The target was a DUF1617 family protein from Bacillales.

Target sequence: MQVKIENQKLGQAINLLFNLSLKGKQSRHRSKFIKALNEKLNEFAEQEQELLKEHCHLDENGEPKKTEDGTIKVEDIKDIDAFTKDRTELYEEERVFEGGDAQVMLKTVKDVLLNCEREWSGQEAVIYDYLCEQFENGADE

Starting minibinder sequence: NNPMPTKKQLARYRSLDEQLVAAYGNGDEAEGKRITQQLIKLLGNDLSAVLDILDELIDGVDPELEEILSDVHVKIFEAWFRKSQQ

Every structure and every verdict on binding here came from prediction, not measurement.

The first mutant changed the binder's glutamate 67 to tyrosine. The glutamate, in helix 4, had rested against the target's Gly24. The predicted outcome was a loss of affinity. The tyrosine lay against the target's Lys23 instead, and binder Asp55 stopped packing on target Lys32. A bulky ring may have fitted poorly beside this loop.

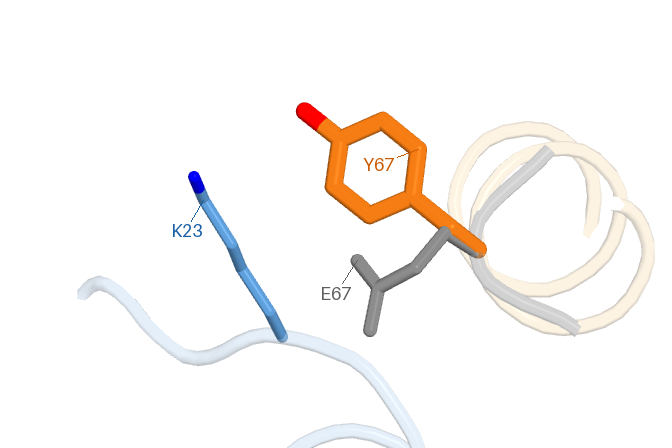
Glutamate 67 to tyrosine beside target Lys23, with the old side chain gray and overlaid on the new pose, the new one orange and the target blue. Here and below, any dashes link polar atoms that lie close in one sampled model; the text follows the consensus of the predictions, so the two can differ.

Next, the binder's isoleucine 58, which lay in helix 3 against the target's Arg28, became leucine. This substitution was a large loss for predicted binding. Leucine still touched Arg28, and binder Asp55 again slipped off target Lys32. The contacts hardly explained so large a drop, though isoleucine's branching near the backbone may have mattered.

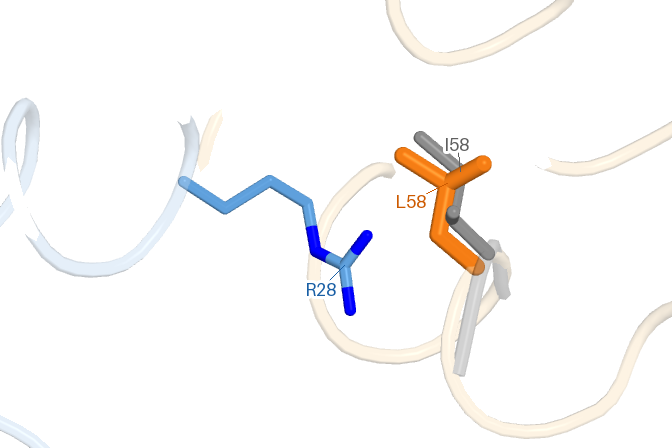
Isoleucine 58 to leucine near target Arg28, with the old binder overlaid.

Phenylalanine 81 to isoleucine replaced a binder ring in helix 4 that touched the target's Ile14, Phe18 and Ile34. With this substitution, affinity was expected to fall. Isoleucine reached only Phe18, apparently being too small to span the hydrophobic patch.

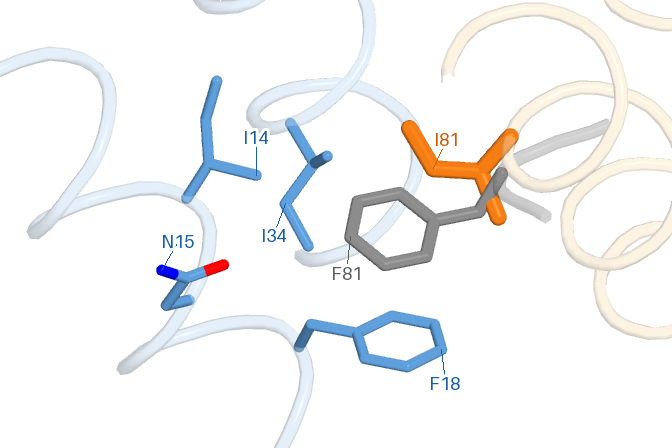
Phenylalanine 81 to isoleucine with target Ile14, Phe18 and Ile34.

Valine 74 to glutamine altered a helix 4 residue of the binder that sat against the target's Ser27. The mutant's modelled association was favored over that of the starting sequence, and it became the working design. Glutamine only grazed the target's Leu22 and Ser27, while binder Asp55 lost its packing on target Lys32. These contacts did not account for the gain, but a polar amide may have suited the serine's surroundings.

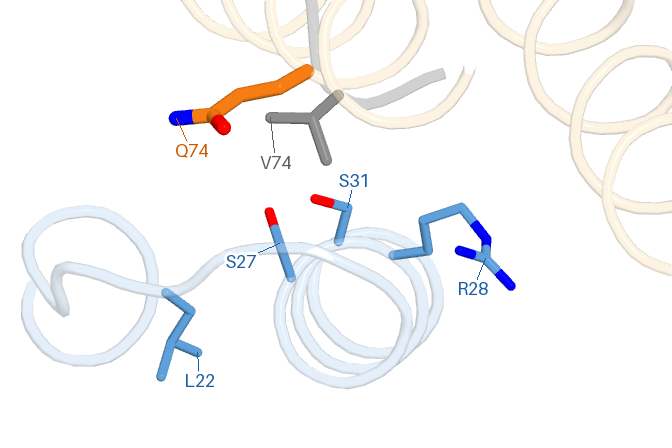
Valine 74 to glutamine among target Leu22, Ser27, Arg28 and Ser31.

In the working design, the binder's Glu78 in helix 4 leaned on the target's Phe18. Carrying glutamate 78 to methionine, the binder was predicted to bind worse. Methionine kept that contact, but the hydrogen bond from binder Ser70 to target Arg28 disappeared. The cause was unclear; perhaps the long, flexible side chain settled poorly on the ring.

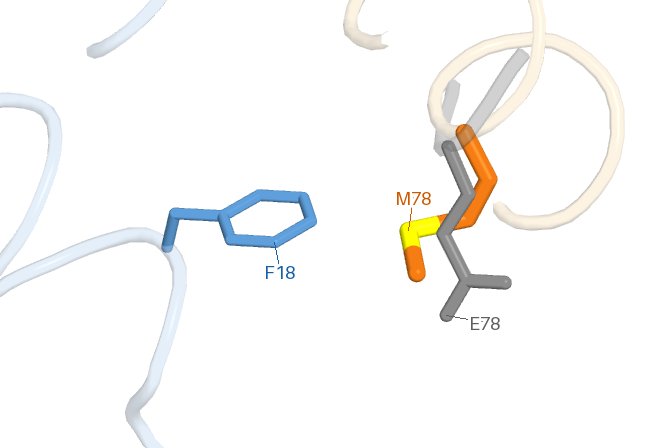
Glutamate 78 to methionine beside target Phe18.

The next mutant changed histidine 73 to tryptophan, where the binder's helix 4 met the target's Arg28. The predicted outcome was a large gain of affinity, and the substitution joined Gln74 in the working design. Tryptophan covered the target's Arg28, Ser31 and Lys32. Binder Asp55 now packed on Lys32 and formed a salt bridge with it, and binder Glu66 gained packing on target Lys25. Two contacts went: a backbone hydrogen bond between binder Ser48 and target Lys35, and binder Glu78's packing on target Phe18. The broad, electron-rich indole probably made a better partner for the long, positively charged side chains.

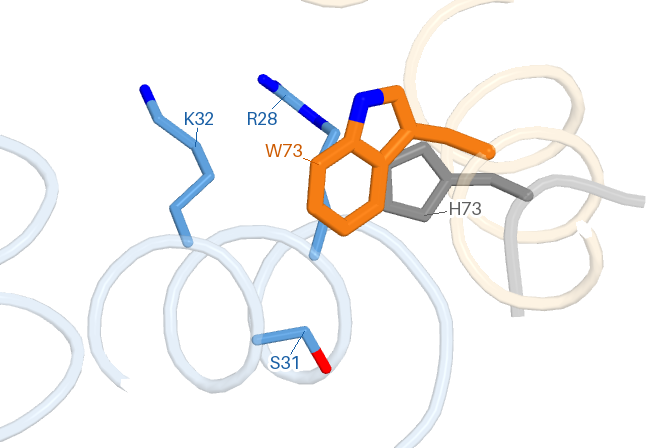
Histidine 73 to tryptophan with target Arg28, Ser31 and Lys32.

By this stage, the binder's Gln74 was hydrogen-bonded to the target's Ser27 and Ser31. Glutamine 74 to leucine was a loss for predicted binding. Leucine pressed against target Ser27 and Arg28 but could make neither bond. Since valine had also fared worse than glutamine, the site seemed to prefer a polar partner.

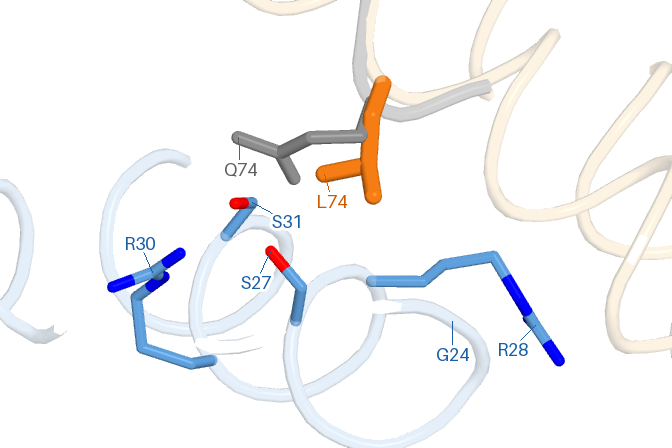
Glutamine 74 to leucine near target Ser27, Arg28 and Ser31.

Serine 48 to aspartate placed a charge in the binder's helix 3, where serine had hydrogen-bonded to the target's Lys35. Affinity was expected to hold steady, so serine stayed. Aspartate formed a salt bridge with Lys35, and binder Phe77 also reached that lysine. However, binder Asp52 lost its bridge to Lys35, as did binder Glu66 to target Lys25. The new ion pair seemingly just replaced an old one.

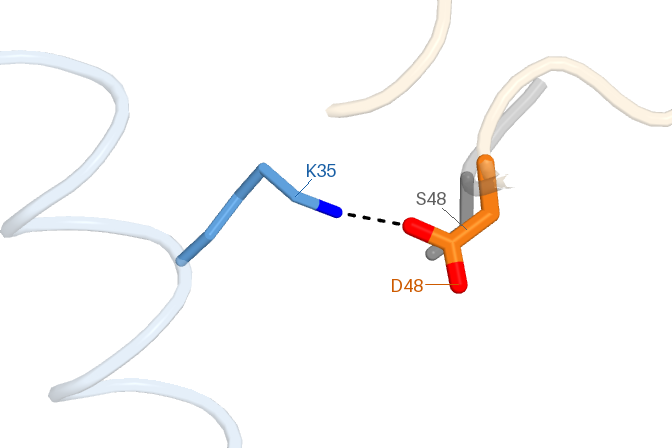
Serine 48 to aspartate beside target Lys35.

Aspartate 71 to tyrosine removed a helix 4 side chain of the binder that hydrogen-bonded to the backbone of the target's Gly24. This mutant's modelled association was disfavored relative to the working design. Tyrosine found no lasting contact, so it probably gave up an anchor on the loop for nothing in return.

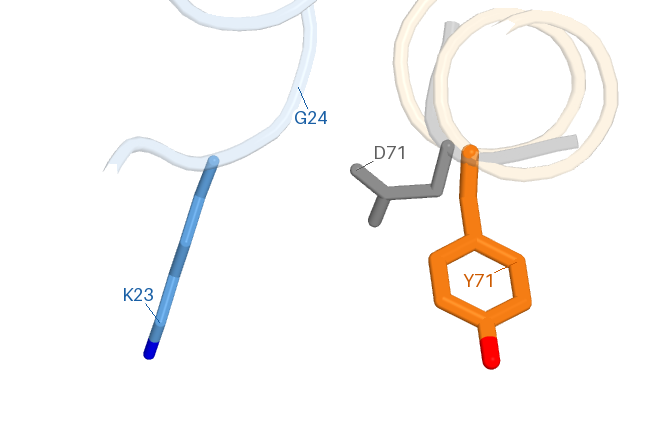
Aspartate 71 to tyrosine near target Lys23 and Gly24.

The binder's Glu78 now only brushed the target's Phe18. Carrying glutamate 78 to aspartate, the binder was predicted to bind like the working design, which stayed unchanged. Aspartate touched the ring just as faintly, suggesting that neither acid contributed much.

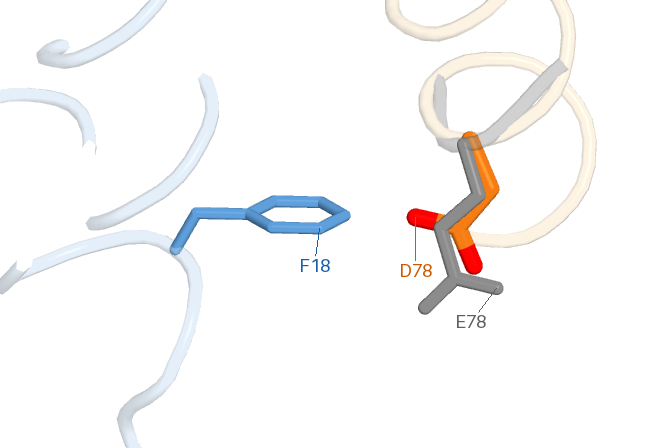
Glutamate 78 to aspartate beside target Phe18.

Phenylalanine 77 to threonine shrank a binder residue in helix 4 that lay against the target's Phe18, Ser31 and Ile34. The predicted outcome was a loss of affinity. Threonine retained only Ser31, and binder Glu67 let go of target Gly24 and Lys25. Binder Trp73 and Glu78 picked up packing on target Lys35 and Phe18, respectively, but this apparently could not replace the ring's hydrophobic coverage.

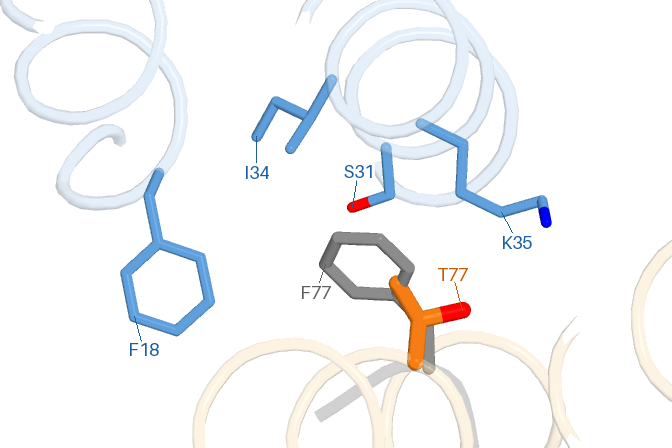
Phenylalanine 77 to threonine with target Phe18, Ser31, Ile34 and Lys35.

The binder's Ser70, in helix 4, nestled against the target's Gly24 and Arg28 and hydrogen-bonded to the arginine. Serine 70 to alanine was neutral for predicted binding and was not kept. Alanine preserved the packing without the bond. Binder Glu66 and Glu67 lost some contacts with target Gly24 and Lys25, while binder Glu78 settled onto target Phe18. Small size may have mattered more here than the hydroxyl.

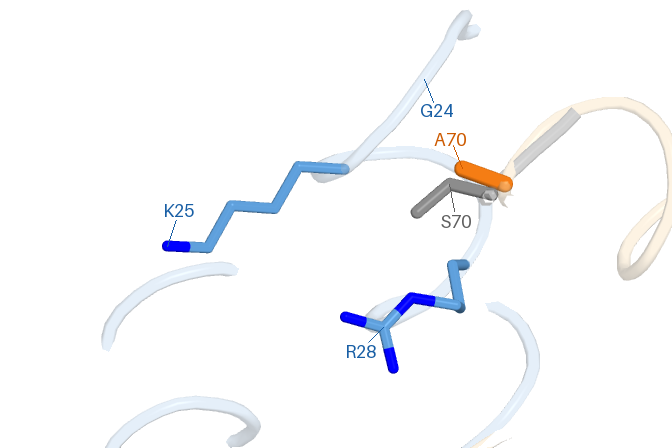
Serine 70 to alanine near target Gly24, Lys25 and Arg28.

Glutamate 29 to lysine reversed a charge in the binder's helix 2, at a position with no stable target contact. Affinity was expected to stay level, and the working design stood. Lysine made no stable contact either, and was presumably too distant to matter.

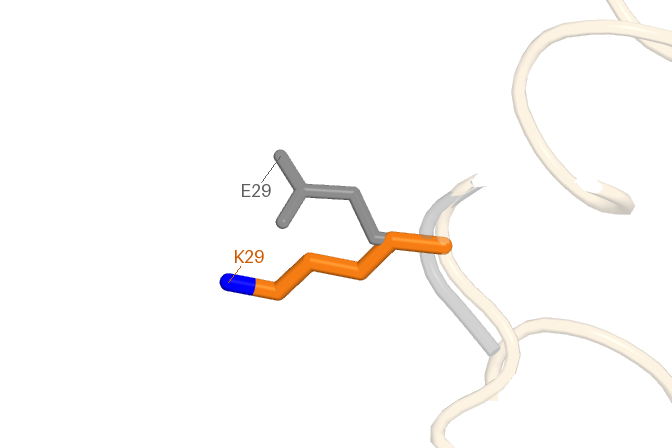
Glutamate 29 to lysine, with no target residue near enough to draw.

Glutamate 66 to methionine took an acid out of the binder's helix 4. It had packed on the target's Lys25 and formed salt bridges with both Lys25 and Arg28. The mutant's modelled association was strongly disfavored relative to the working design. No reliable bound arrangement emerged, so new contacts could not be assigned. Losing the charge that paired with two basic residues was the likely cause.

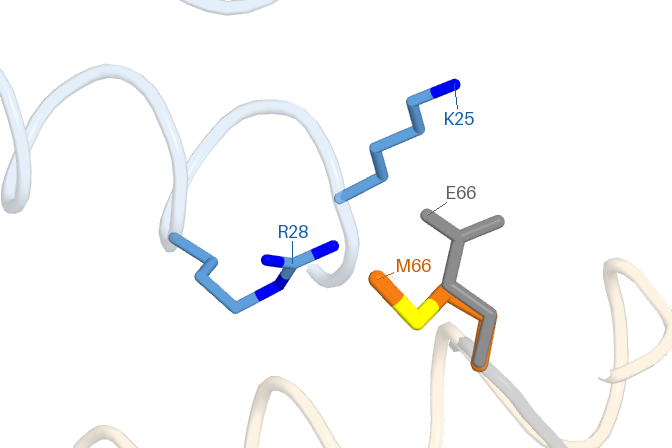
Glutamate 66 to methionine, overlaid on the earlier pose with target Lys25 and Arg28.

The binder's Glu67 touched the target's Gly24 and hydrogen-bonded to the backbone of Lys25. Carrying glutamate 67 to asparagine, the binder was predicted to bind much as before, and glutamate was retained. Asparagine reproduced both contacts, although binder Asp52 lost its bridge to target Lys35. Taken with the tyrosine mutant, this suggested a need for a modestly sized polar group, charged or not.

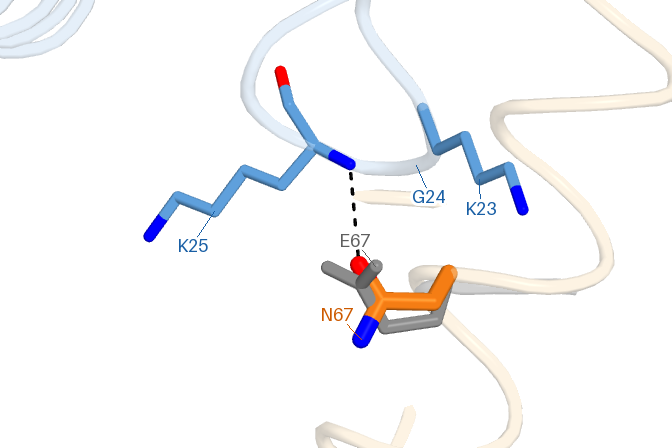
Glutamate 67 to asparagine beside target Lys23, Gly24 and Lys25.

Glutamate 78 to leucine revisited the binder residue that skimmed the target's Phe18. The predicted outcome was a gain of affinity, and leucine entered the working design. It packed properly on Phe18, plausibly extending the hydrophobic surface formed by binder Phe77 and Phe81. Greasiness alone was not an explanation, since methionine had fared worse, albeit before Trp73 arrived. Leucine's compact, branched shape may have fitted better.

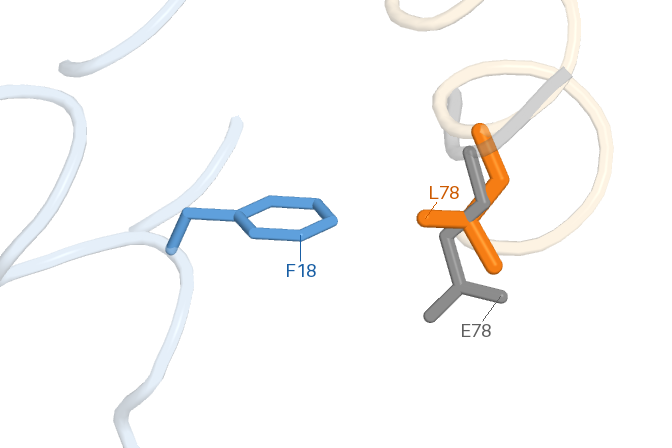
Glutamate 78 to leucine beside target Phe18.

Tryptophan 73 to glutamine replaced the binder ring that covered the target's Arg28, Ser31 and Lys32. The substitution was a loss for predicted binding. Glutamine, like the original histidine, reached only Arg28. Binder Asp55 also lost its packing on target Lys32, binder Glu66 its bridge to target Lys25, and binder Glu67 its contact with target Gly24. The indole's breadth probably helped seat these neighbors too.

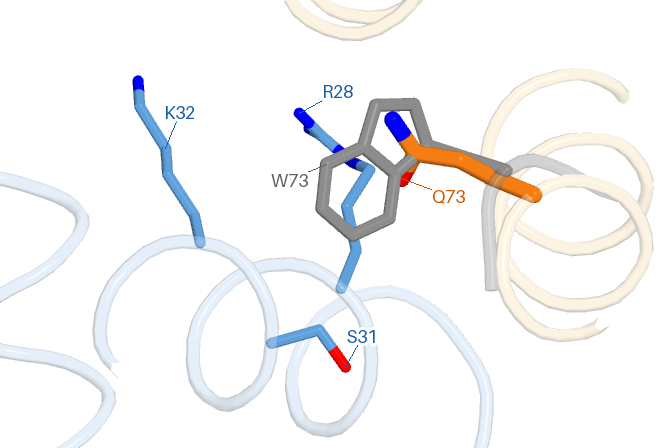
Tryptophan 73 to glutamine with target Arg28, Ser31 and Lys32.

The best design overall carried histidine 73 to tryptophan, valine 74 to glutamine and glutamate 78 to leucine. It had a confidently modelled interface and was predicted to bind far better than the start.

Final sequence: NNPMPTKKQLARYRSLDEQLVAAYGNGDEAEGKRITQQLIKLLGNDLSAVLDILDELIDGVDPELEEILSDVWQKIFLAWFRKSQQ

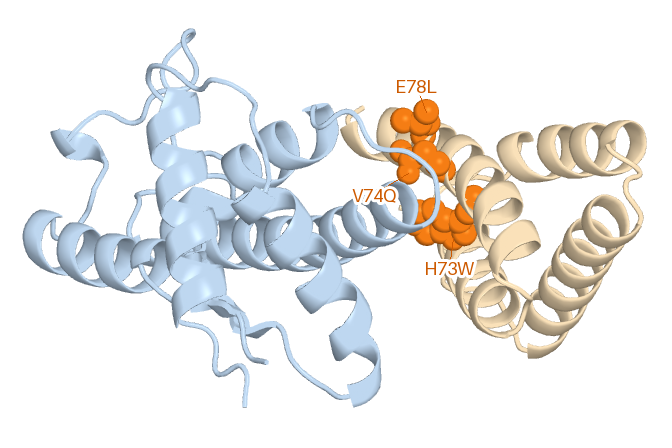
The final complex, with the target pale blue, the binder pale orange and the substituted side chains as orange spheres.

The predictions favored a binder that met the target's basic residues, Lys25, Arg28, Lys32 and Lys35, with acids. Glu66 appeared especially important, while Asp52, Asp55 and Asp59 made salt bridges but were never varied. Around the target's Arg28, the preferred binder residues were a broad aromatic at 73, isoleucine at 58 and a small serine or alanine at 70. The target's Ser27 and Ser31 suited an amide at 74, and its loop around Gly24 suited modest hydrogen-bonding side chains at 67 and 71. Its hydrophobic patch of Ile14, Phe18 and Ile34 was best covered by phenylalanines at 77 and 81, with leucine at 78.

The predictions argued against removing the binder's charge at 66, shrinking its rings at 73, 77 or 81, and placing tyrosine at 67 or 71. They also disfavored aliphatic residues at 74, methionine at 78 and even the conservative leucine at 58.